The starting design was an antibody Fv directed at a response regulator transcription factor from the Enterobacter cloacae complex, possibly a single domain of that protein.

Target sequence: AQIREILISESAWEEMTCLFAPSLIEATNNFLEQQRIFELCKSYHALTRREKQIFKLAINGLQNKQIASELGISEITVKVHRRRVMDKMQVRTLADLVHAAGTLQIGKSHCPPRKNY

Starting design: VH: DVQLQESGPSLVKPSQTLSLTCSVTGDSITSNSWSWIRKFPGNRLEYMGYVSSSGYPSYNPSLKSRISITRDTSKNQYYLDLNSVTTEDTATYYCANSEGDYWGQGTLVTVSA VL: DIVLTQSPATLSVTPGNSVSLSCRASQSIDYLLHWYQQKSHESPRLLIKAASELQSGIPSRFSGSGSGTDFTLSINSVETEDFGMYFCQQILQDIYTFGGGTKLEIK

The two are predicted to dock like this:
Amino acid sequence: AQIREILISESAWEEMTCLFAPSLIEATNNFLEQQRIFELCKSYHALTRREKQIFKLAINGLQNKQIASELGISEITVKVHRRRVMDKMQVRTLADLVHAAGTLQIGKSHCPPRKNY
Amino acid sequence: DVQLQESGPSLVKPSQTLSLTCSVTGDSITSNSWSWIRKFPGNRLEYMGYVSSSGYPSYNPSLKSRISITRDTSKNQYYLDLNSVTTEDTATYYCANSEGDYWGQGTLVTVSA
Amino acid sequence: DIVLTQSPATLSVTPGNSVSLSCRASQSIDYLLHWYQQKSHESPRLLIKAASELQSGIPSRFSGSGSGTDFTLSINSVETEDFGMYFCQQILQDIYTFGGGTKLEIK
Repeated sequence: AQIREILISESAWEEMTCLFAPSLIEATNNFLEQQRIFELCKSYHALTRREKQIFKLAINGLQNKQIASELGISEITVKVHRRRVMDKMQVRTLADLVHAAGTLQIGKSHCPPRKNY
Repeated sequence: DVQLQESGPSLVKPSQTLSLTCSVTGDSITSNSWSWIRKFPGNRLEYMGYVSSSGYPSYNPSLKSRISITRDTSKNQYYLDLNSVTTEDTATYYCANSEGDYWGQGTLVTVSA
Repeated sequence: DIVLTQSPATLSVTPGNSVSLSCRASQSIDYLLHWYQQKSHESPRLLIKAASELQSGIPSRFSGSGSGTDFTLSINSVETEDFGMYFCQQILQDIYTFGGGTKLEIK
């Protein structure tokens, strides 16, 4: 994918919020899934701006060197930010991070507009 | 084998635009991220900003309203424009890759009436 | 902004002696700190990447240590070619910032 398209789509991720209306719980029979989506959304919004950028580039398959070149930072810095993303998103593998990203995208209708904290 | 070379005027009058070129050889400027750094009299270094491998710049907030970093991929060059300079912008200007392992030789730019 | 404070500002040493240069960050930067040497009329030269990774071509008498907020560049048995300025740089947050430098000079 074009790196530009990945970064342009970043604003859509930034507009997500972690506030779920209580009615989402009442509207579904899958309480545990809604709670999981809520916790992932909170984890995502706890990422720094730089961490969110790295999240989005990593889940789109960019290697650390490519991420470093696009963000104007060192590859070592990418590795540290990537580890912080993995820790905050509570995943151990890139595959799990991609799955978390997919869950967040599926839950867009369940993740209210950006909250202002 | 990567080499960077700064070029541009050594003297600029206050209120004018300081314009510098960095010529890159040994690597394509689309394969890396490229920075401008300056060293003031008194040995203080300031990271001014960079242009990414996709051509998008990022700037030091202290310079945001005055700075522009651009590139020309056909010439394998990238550029610094600093508007509305004052004598406080007198410095040695360096181009470098963002990893910091390749630097140009530096060019002294004096801002003086 | 992450502020880096280098100390001392000037360090006088007799060649053959060992020295340590300090860099302290205003907040934790993990190990994301570079060390540069700059001699008169030269460009900065990357010595140590990421707190402790010695760069190719740099003498083994140089070493780096630390993490979090406190970092040290050590020079074992200073040589006459080692005199000059030493800068630390944080590489956690763009835009990167530099410390104010330590001048290493002959005693």

Numbering runs sequentially along each chain, and binder residues are marked heavy or light. All structures and changes in binding described here were computed, and none was checked by experiment.

The heavy chain sat over target S69 to S74, where a helix gives way to a loop. Heavy Y50 hydrogen-bonded to the backbone of target L71, and heavy S53 and S54 to target E70. The light chain covered the following helix, with light Y31 and L32 against target I76 and V80. Light D30 and D94 formed salt bridges with target R84 and R50, respectively. Each design was compared with the baseline, the best design up to that point, initially this one.

## Design 1: heavy positions 58 and 98

Heavy S58->E + heavy S98->N raised predicted affinity and became the baseline. In CDR-H2, heavy S58 had made no lasting contact, whereas the longer, negatively charged glutamate formed salt bridges with target R49 and R50. In CDR-H3, the serine had rested against target G72, and the asparagine hydrogen-bonded to its backbone. Either edit could account for the gain, since neither was tested alone.

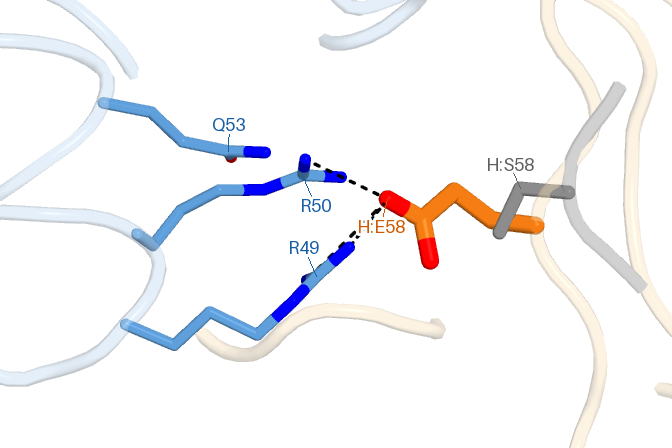
Heavy S58->E near target R49, R50 and Q53, with the old side chain gray, the new one orange and target residues blue. Here and below, any dashes link polar atoms that lie close in one sampled model; only those that persist from model to model count as bonds in the text.

## Design 2: heavy position 54

With heavy S54->G, predicted affinity held steady, and the baseline was kept. The serine's backbone hydrogen bond to target R4 disappeared, as did the bond from heavy Y56 to target R49. These contacts apparently contributed little.

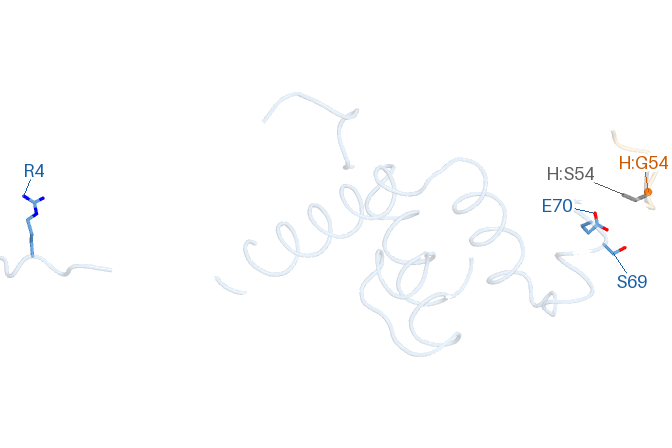
Heavy S54->G with target R4, S69 and E70.

## Design 3: light position 32

Light L32->N caused a large fall in predicted affinity and was discarded. This CDR-L1 leucine had nestled against target I76, T77 and V80, and with asparagine the complex could not be modeled reliably. A polar amide was probably a poor substitute on this mostly hydrophobic surface, where burial would cost it its bonds to water.

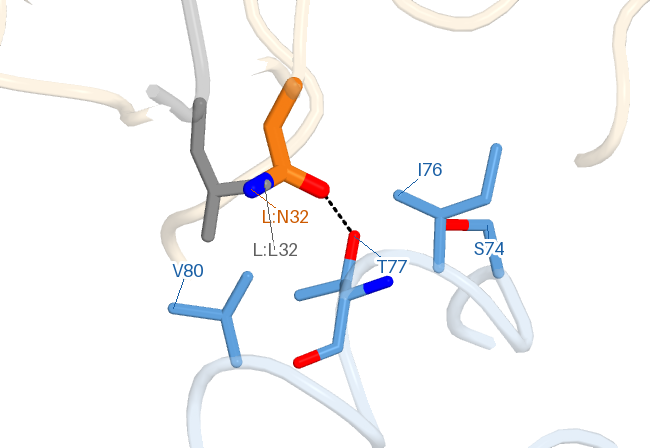
Light L32->N with target S74, I76, T77 and V80.

## Design 4: light position 92

Predicted affinity fell with light L92->N, so the leucine stayed. It had lain against target H81 and R84 from CDR-L3. Asparagine kept the backbone hydrogen bond to target H81 and added a bond to target R84, but gave up the packing, while light S28 lost its own bond to that arginine. Nonpolar contact with these side chains seemed worth more than the new hydrogen bond.

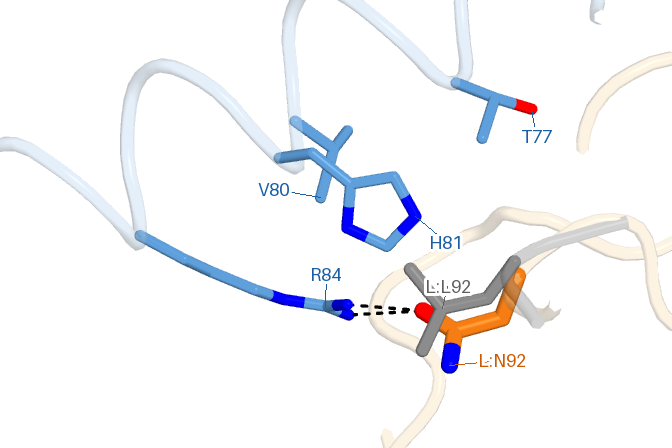
Light L92->N with target T77, V80, H81 and R84.

## Design 5: heavy position 56

Heavy Y56->D left predicted affinity essentially unchanged and was not adopted. The CDR-H2 tyrosine had hydrogen-bonded to target R49 and Q53 and leaned on target L71, while the short aspartate made no persistent contact. The ring may have been dispensable, or a negative charge near the target's arginines may have offset its loss.

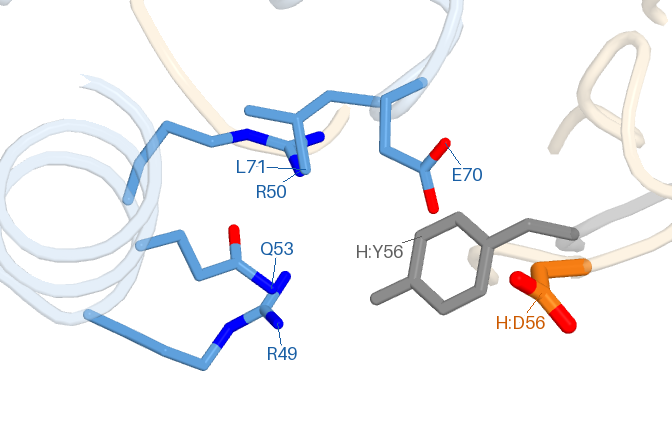
Heavy Y56->D with target R49, R50, Q53, E70 and L71.

## Design 6: light positions 32 and 94

Light L32->F + light D94->Q sent predicted affinity sharply down, and both edits were dropped. No dependable binding arrangement emerged. Phenylalanine was hydrophobic but possibly too bulky for the leucine's place against target I76, T77 and V80. Glutamine removed the charge that had paired light D94 with target R49 and R50. This design could not separate the two effects.

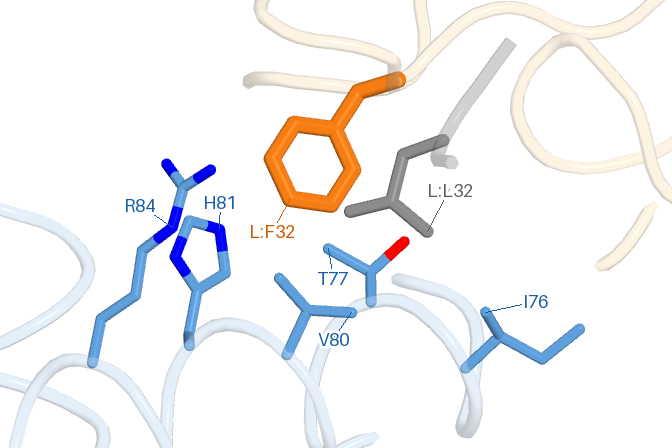
Light L32->F with target I76, T77, V80, H81 and R84.

## Design 7: heavy position 56 and light position 30

The pair heavy Y56->L + light D30->T lowered predicted affinity and was set aside. Leucine kept the tyrosine's contact with target L71 but not its hydrogen bonds. Light D30 had lain against target V80 and formed a salt bridge with target R83, whereas threonine only grazed target V80 and R84. Since design 5 had tolerated losing the tyrosine, the light edit was the likelier cause, although it was not isolated.

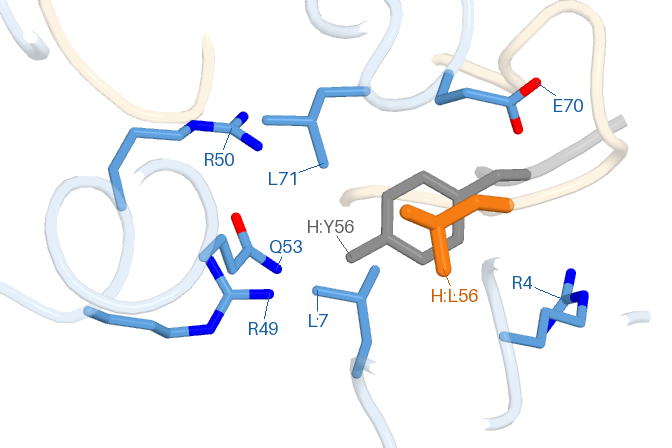
Heavy Y56->L with target R4, R49, R50, Q53, E70 and L71.

## Design 8: light positions 29 and 94

After light I29->L + light D94->A, predicted affinity was about level, and the baseline stood. Light position 29 lost only a marginal contact with target R84. Alanine gave up the salt bridges to target R49 and R50 and merely brushed the nearby surface, while heavy S52 and S54 gained bonds to target E70. The charge of light D94 thus looked dispensable here, pointing toward the phenylalanine as the main problem in design 6.

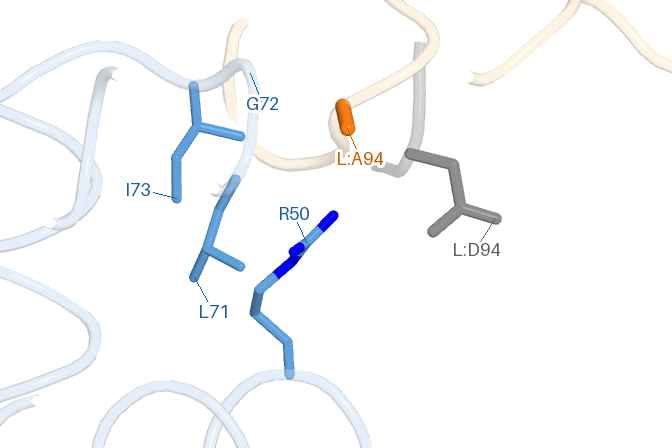
Light D94->A with target R50, L71, G72 and I73, the old binder overlaid on the new pose.

## Design 9: light position 31

Light Y31->W brought a fall in predicted affinity and was not kept. The CDR-L1 tyrosine had covered both target I76 and V80, but tryptophan retained only the valine contact. Light Y96 also came away from target I73. The larger ring presumably fitted this helix face less well.

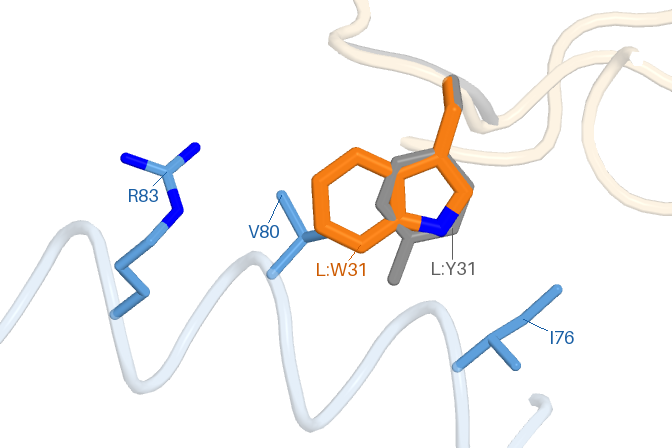
Light Y31->W with target I76, V80 and R83.

## Design 10: heavy position 54 and light position 32

Predicted affinity fell steeply with heavy S54->N + light L32->K, and neither edit went forward. The modeled placement was too uncertain to assign contacts. Heavy S54, whose backbone had bonded to target R4, had already tolerated glycine, so lysine was the stronger suspect. It would have brought a positive charge to the nonpolar patch around target I76 and V80, on an arginine-rich helix.

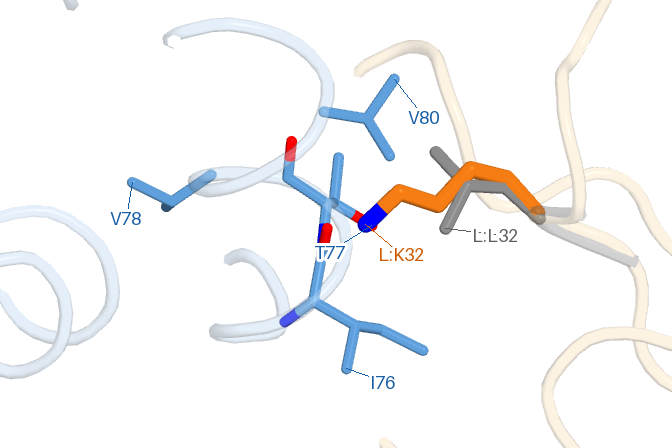
Light L32->K with target I76, T77, V78 and V80, the variant overlaid on the earlier design's pose.

## Design 11: heavy position 33

Heavy S33->A produced a rise in predicted affinity and joined the baseline. The CDR-H1 serine had touched target G72 and hydrogen-bonded to its backbone. Alanine instead met target L71 as the binder settled into a different position. Heavy S52 and S53 gained hydrogen bonds to target E70, while heavy Y50 lost contact with target L71 and G72. A small nonpolar side chain may have suited the spot, though the repositioning obscured the cause.

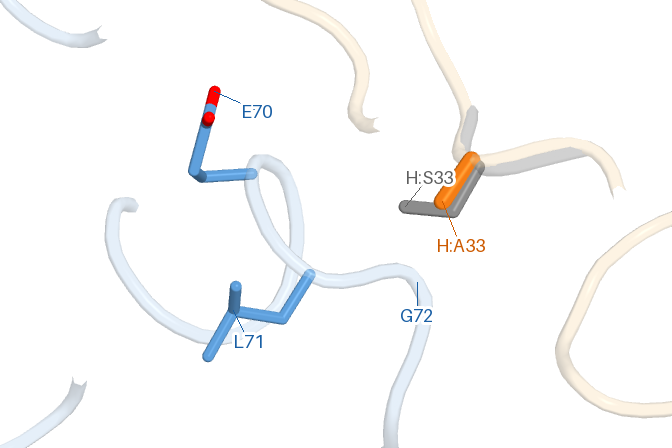
Heavy S33->A with target E70, L71 and G72, the old binder overlaid on the new pose.

## Design 12: heavy position 98

With heavy N98->Q, predicted affinity fell, and asparagine was retained. The backbone hydrogen bond moved from target L71 to G72, while heavy A33 lost target L71 and heavy S53 lost its bond to target E70. Glutamine offered the same amide on a longer arm, which may have disturbed the neighboring fit.

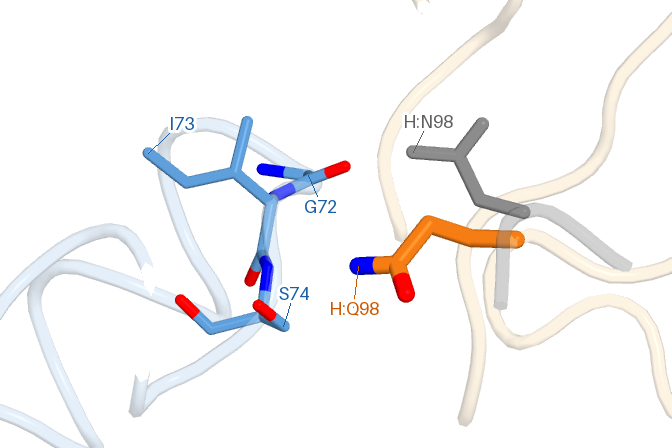
Heavy N98->Q with target G72, I73 and S74, the old binder overlaid on the new pose.

## Design 13: heavy position 99

Heavy E99->N made no appreciable difference to predicted affinity and was not carried forward. The CDR-H3 glutamate had rested on target I73, whereas asparagine touched target G72 and hydrogen-bonded to its backbone. The exchange appeared roughly even, perhaps because the new bonds only replaced bonds to water.

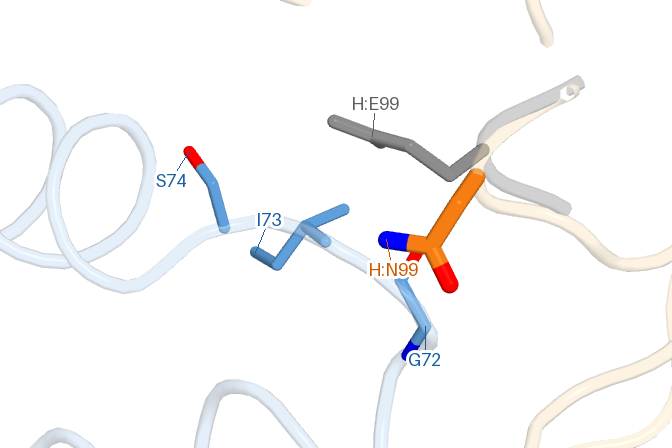
Heavy E99->N with target G72, I73 and S74.

## Design 14: heavy position 57

Predicted affinity rose with heavy P57->L, making this the new baseline. Neither side chain made sustained contact with the target. Heavy Y50, however, regained its packing and backbone hydrogen bond at target L71, heavy A33 moved to target G72, and heavy S52 lost contacts with target E70. The benefit was probably indirect, with removal of the rigid proline letting CDR-H2 adjust.

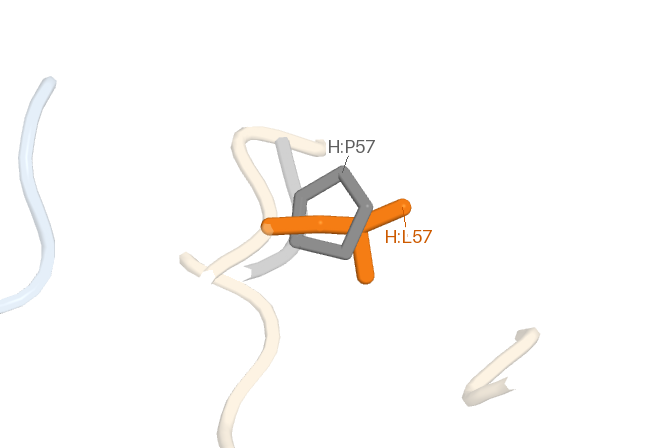
Heavy P57->L, with the old binder overlaid on the new pose and no target residue near enough to draw.

## Design 15: heavy position 52

Heavy S52->R led to a large drop in predicted affinity and was rejected. The serine had hydrogen-bonded to the backbone of target E70. Arginine formed a salt bridge with that glutamate and lay against target L71, but the binder moved, separating heavy Y50 from target L71 and heavy A33 from target G72. Accommodating the long side chain likely cost more than the charge pair returned.

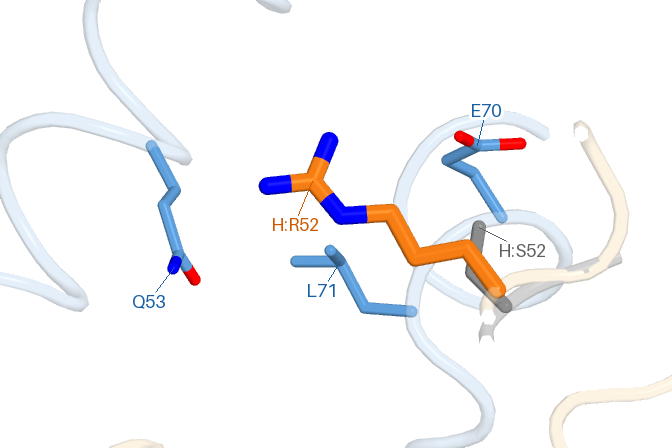
Heavy S52->R with target Q53, E70 and L71, the old binder overlaid on the new pose.

## Design 16: heavy positions 99 and 101

Heavy E99->N + heavy D101->P kept predicted affinity about the same, leaving the baseline in place. The glutamate had touched target S74, while asparagine contacted target I73 and S74 and bonded to the backbone of target G72 and S74. Heavy position 101 stayed off the interface. As in design 13, additional hydrogen bonds brought no evident gain.

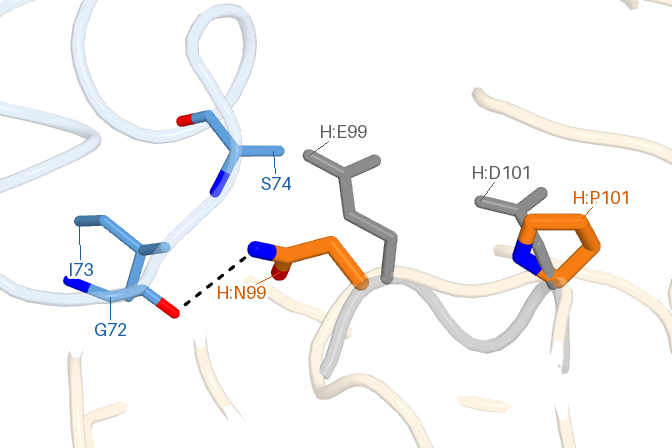
Heavy E99->N + heavy D101->P with target G72, I73 and S74.

## Design 17: light position 93

Predicted affinity was largely unaffected by light Q93->G, which was not adopted. Both residues only skimmed target R50, suggesting that this CDR-L3 side chain did little at the interface.

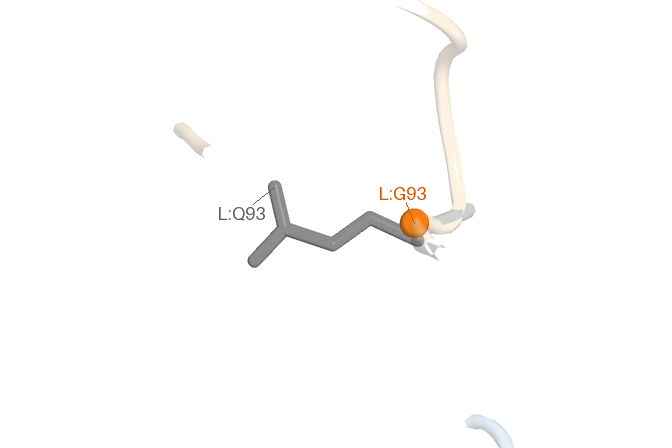
Light Q93->G, with no target residue near enough to draw.

## What the predictions favored

The best design was design 14, carrying heavy S33->A + heavy P57->L + heavy S58->E + heavy S98->N. Its interface was modeled with confidence, and its predicted affinity was far above that of the start.

Final design: VH: DVQLQESGPSLVKPSQTLSLTCSVTGDSITSNAWSWIRKFPGNRLEYMGYVSSSGYLEYNPSLKSRISITRDTSKNQYYLDLNSVTTEDTATYYCANNEGDYWGQGTLVTVSA VL: DIVLTQSPATLSVTPGNSVSLSCRASQSIDYLLHWYQQKSHESPRLLIKAASELQSGIPSRFSGSGSGTDFTLSINSVETEDFGMYFCQQILQDIYTFGGGTKLEIK

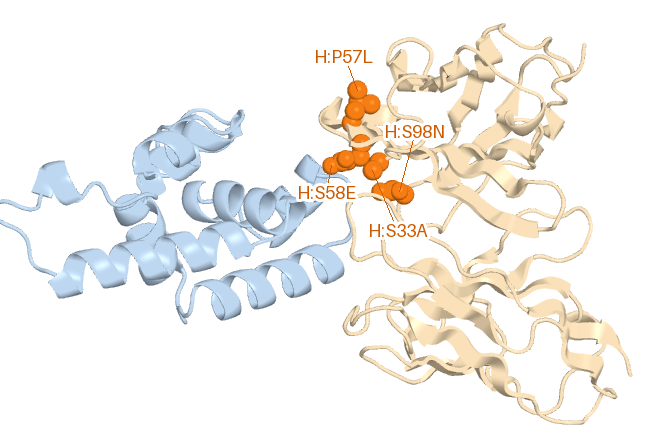
The whole final complex, with the target pale blue, the binder pale orange and side chains that differ from the start as orange spheres.

On the helix carrying target I76 to R84, the predictions favored well-fitted nonpolar side chains: leucine at light 32 above all, tyrosine at light 31 and leucine at light 92. Acidic residues complemented the target's arginines, with heavy E58 facing target R49 and R50 and light D30 facing target R83 and R84, although the evidence for each came from paired edits.

Around target E70 to G72, the models preferred compact residues: alanine at heavy 33, serine at heavy 52 and asparagine at heavy 98. Heavy Y50 lay against target L71, apparently helped by leucine in place of proline at heavy 57. Heavy 54, 56 and 99 and light 93 and 94 tolerated some change.

The predictions argued against polar, charged or aromatic replacements for light L32, against greater bulk at heavy 52, heavy 98 or light 31, and against trading a close fit for an extra hydrogen bond or salt bridge.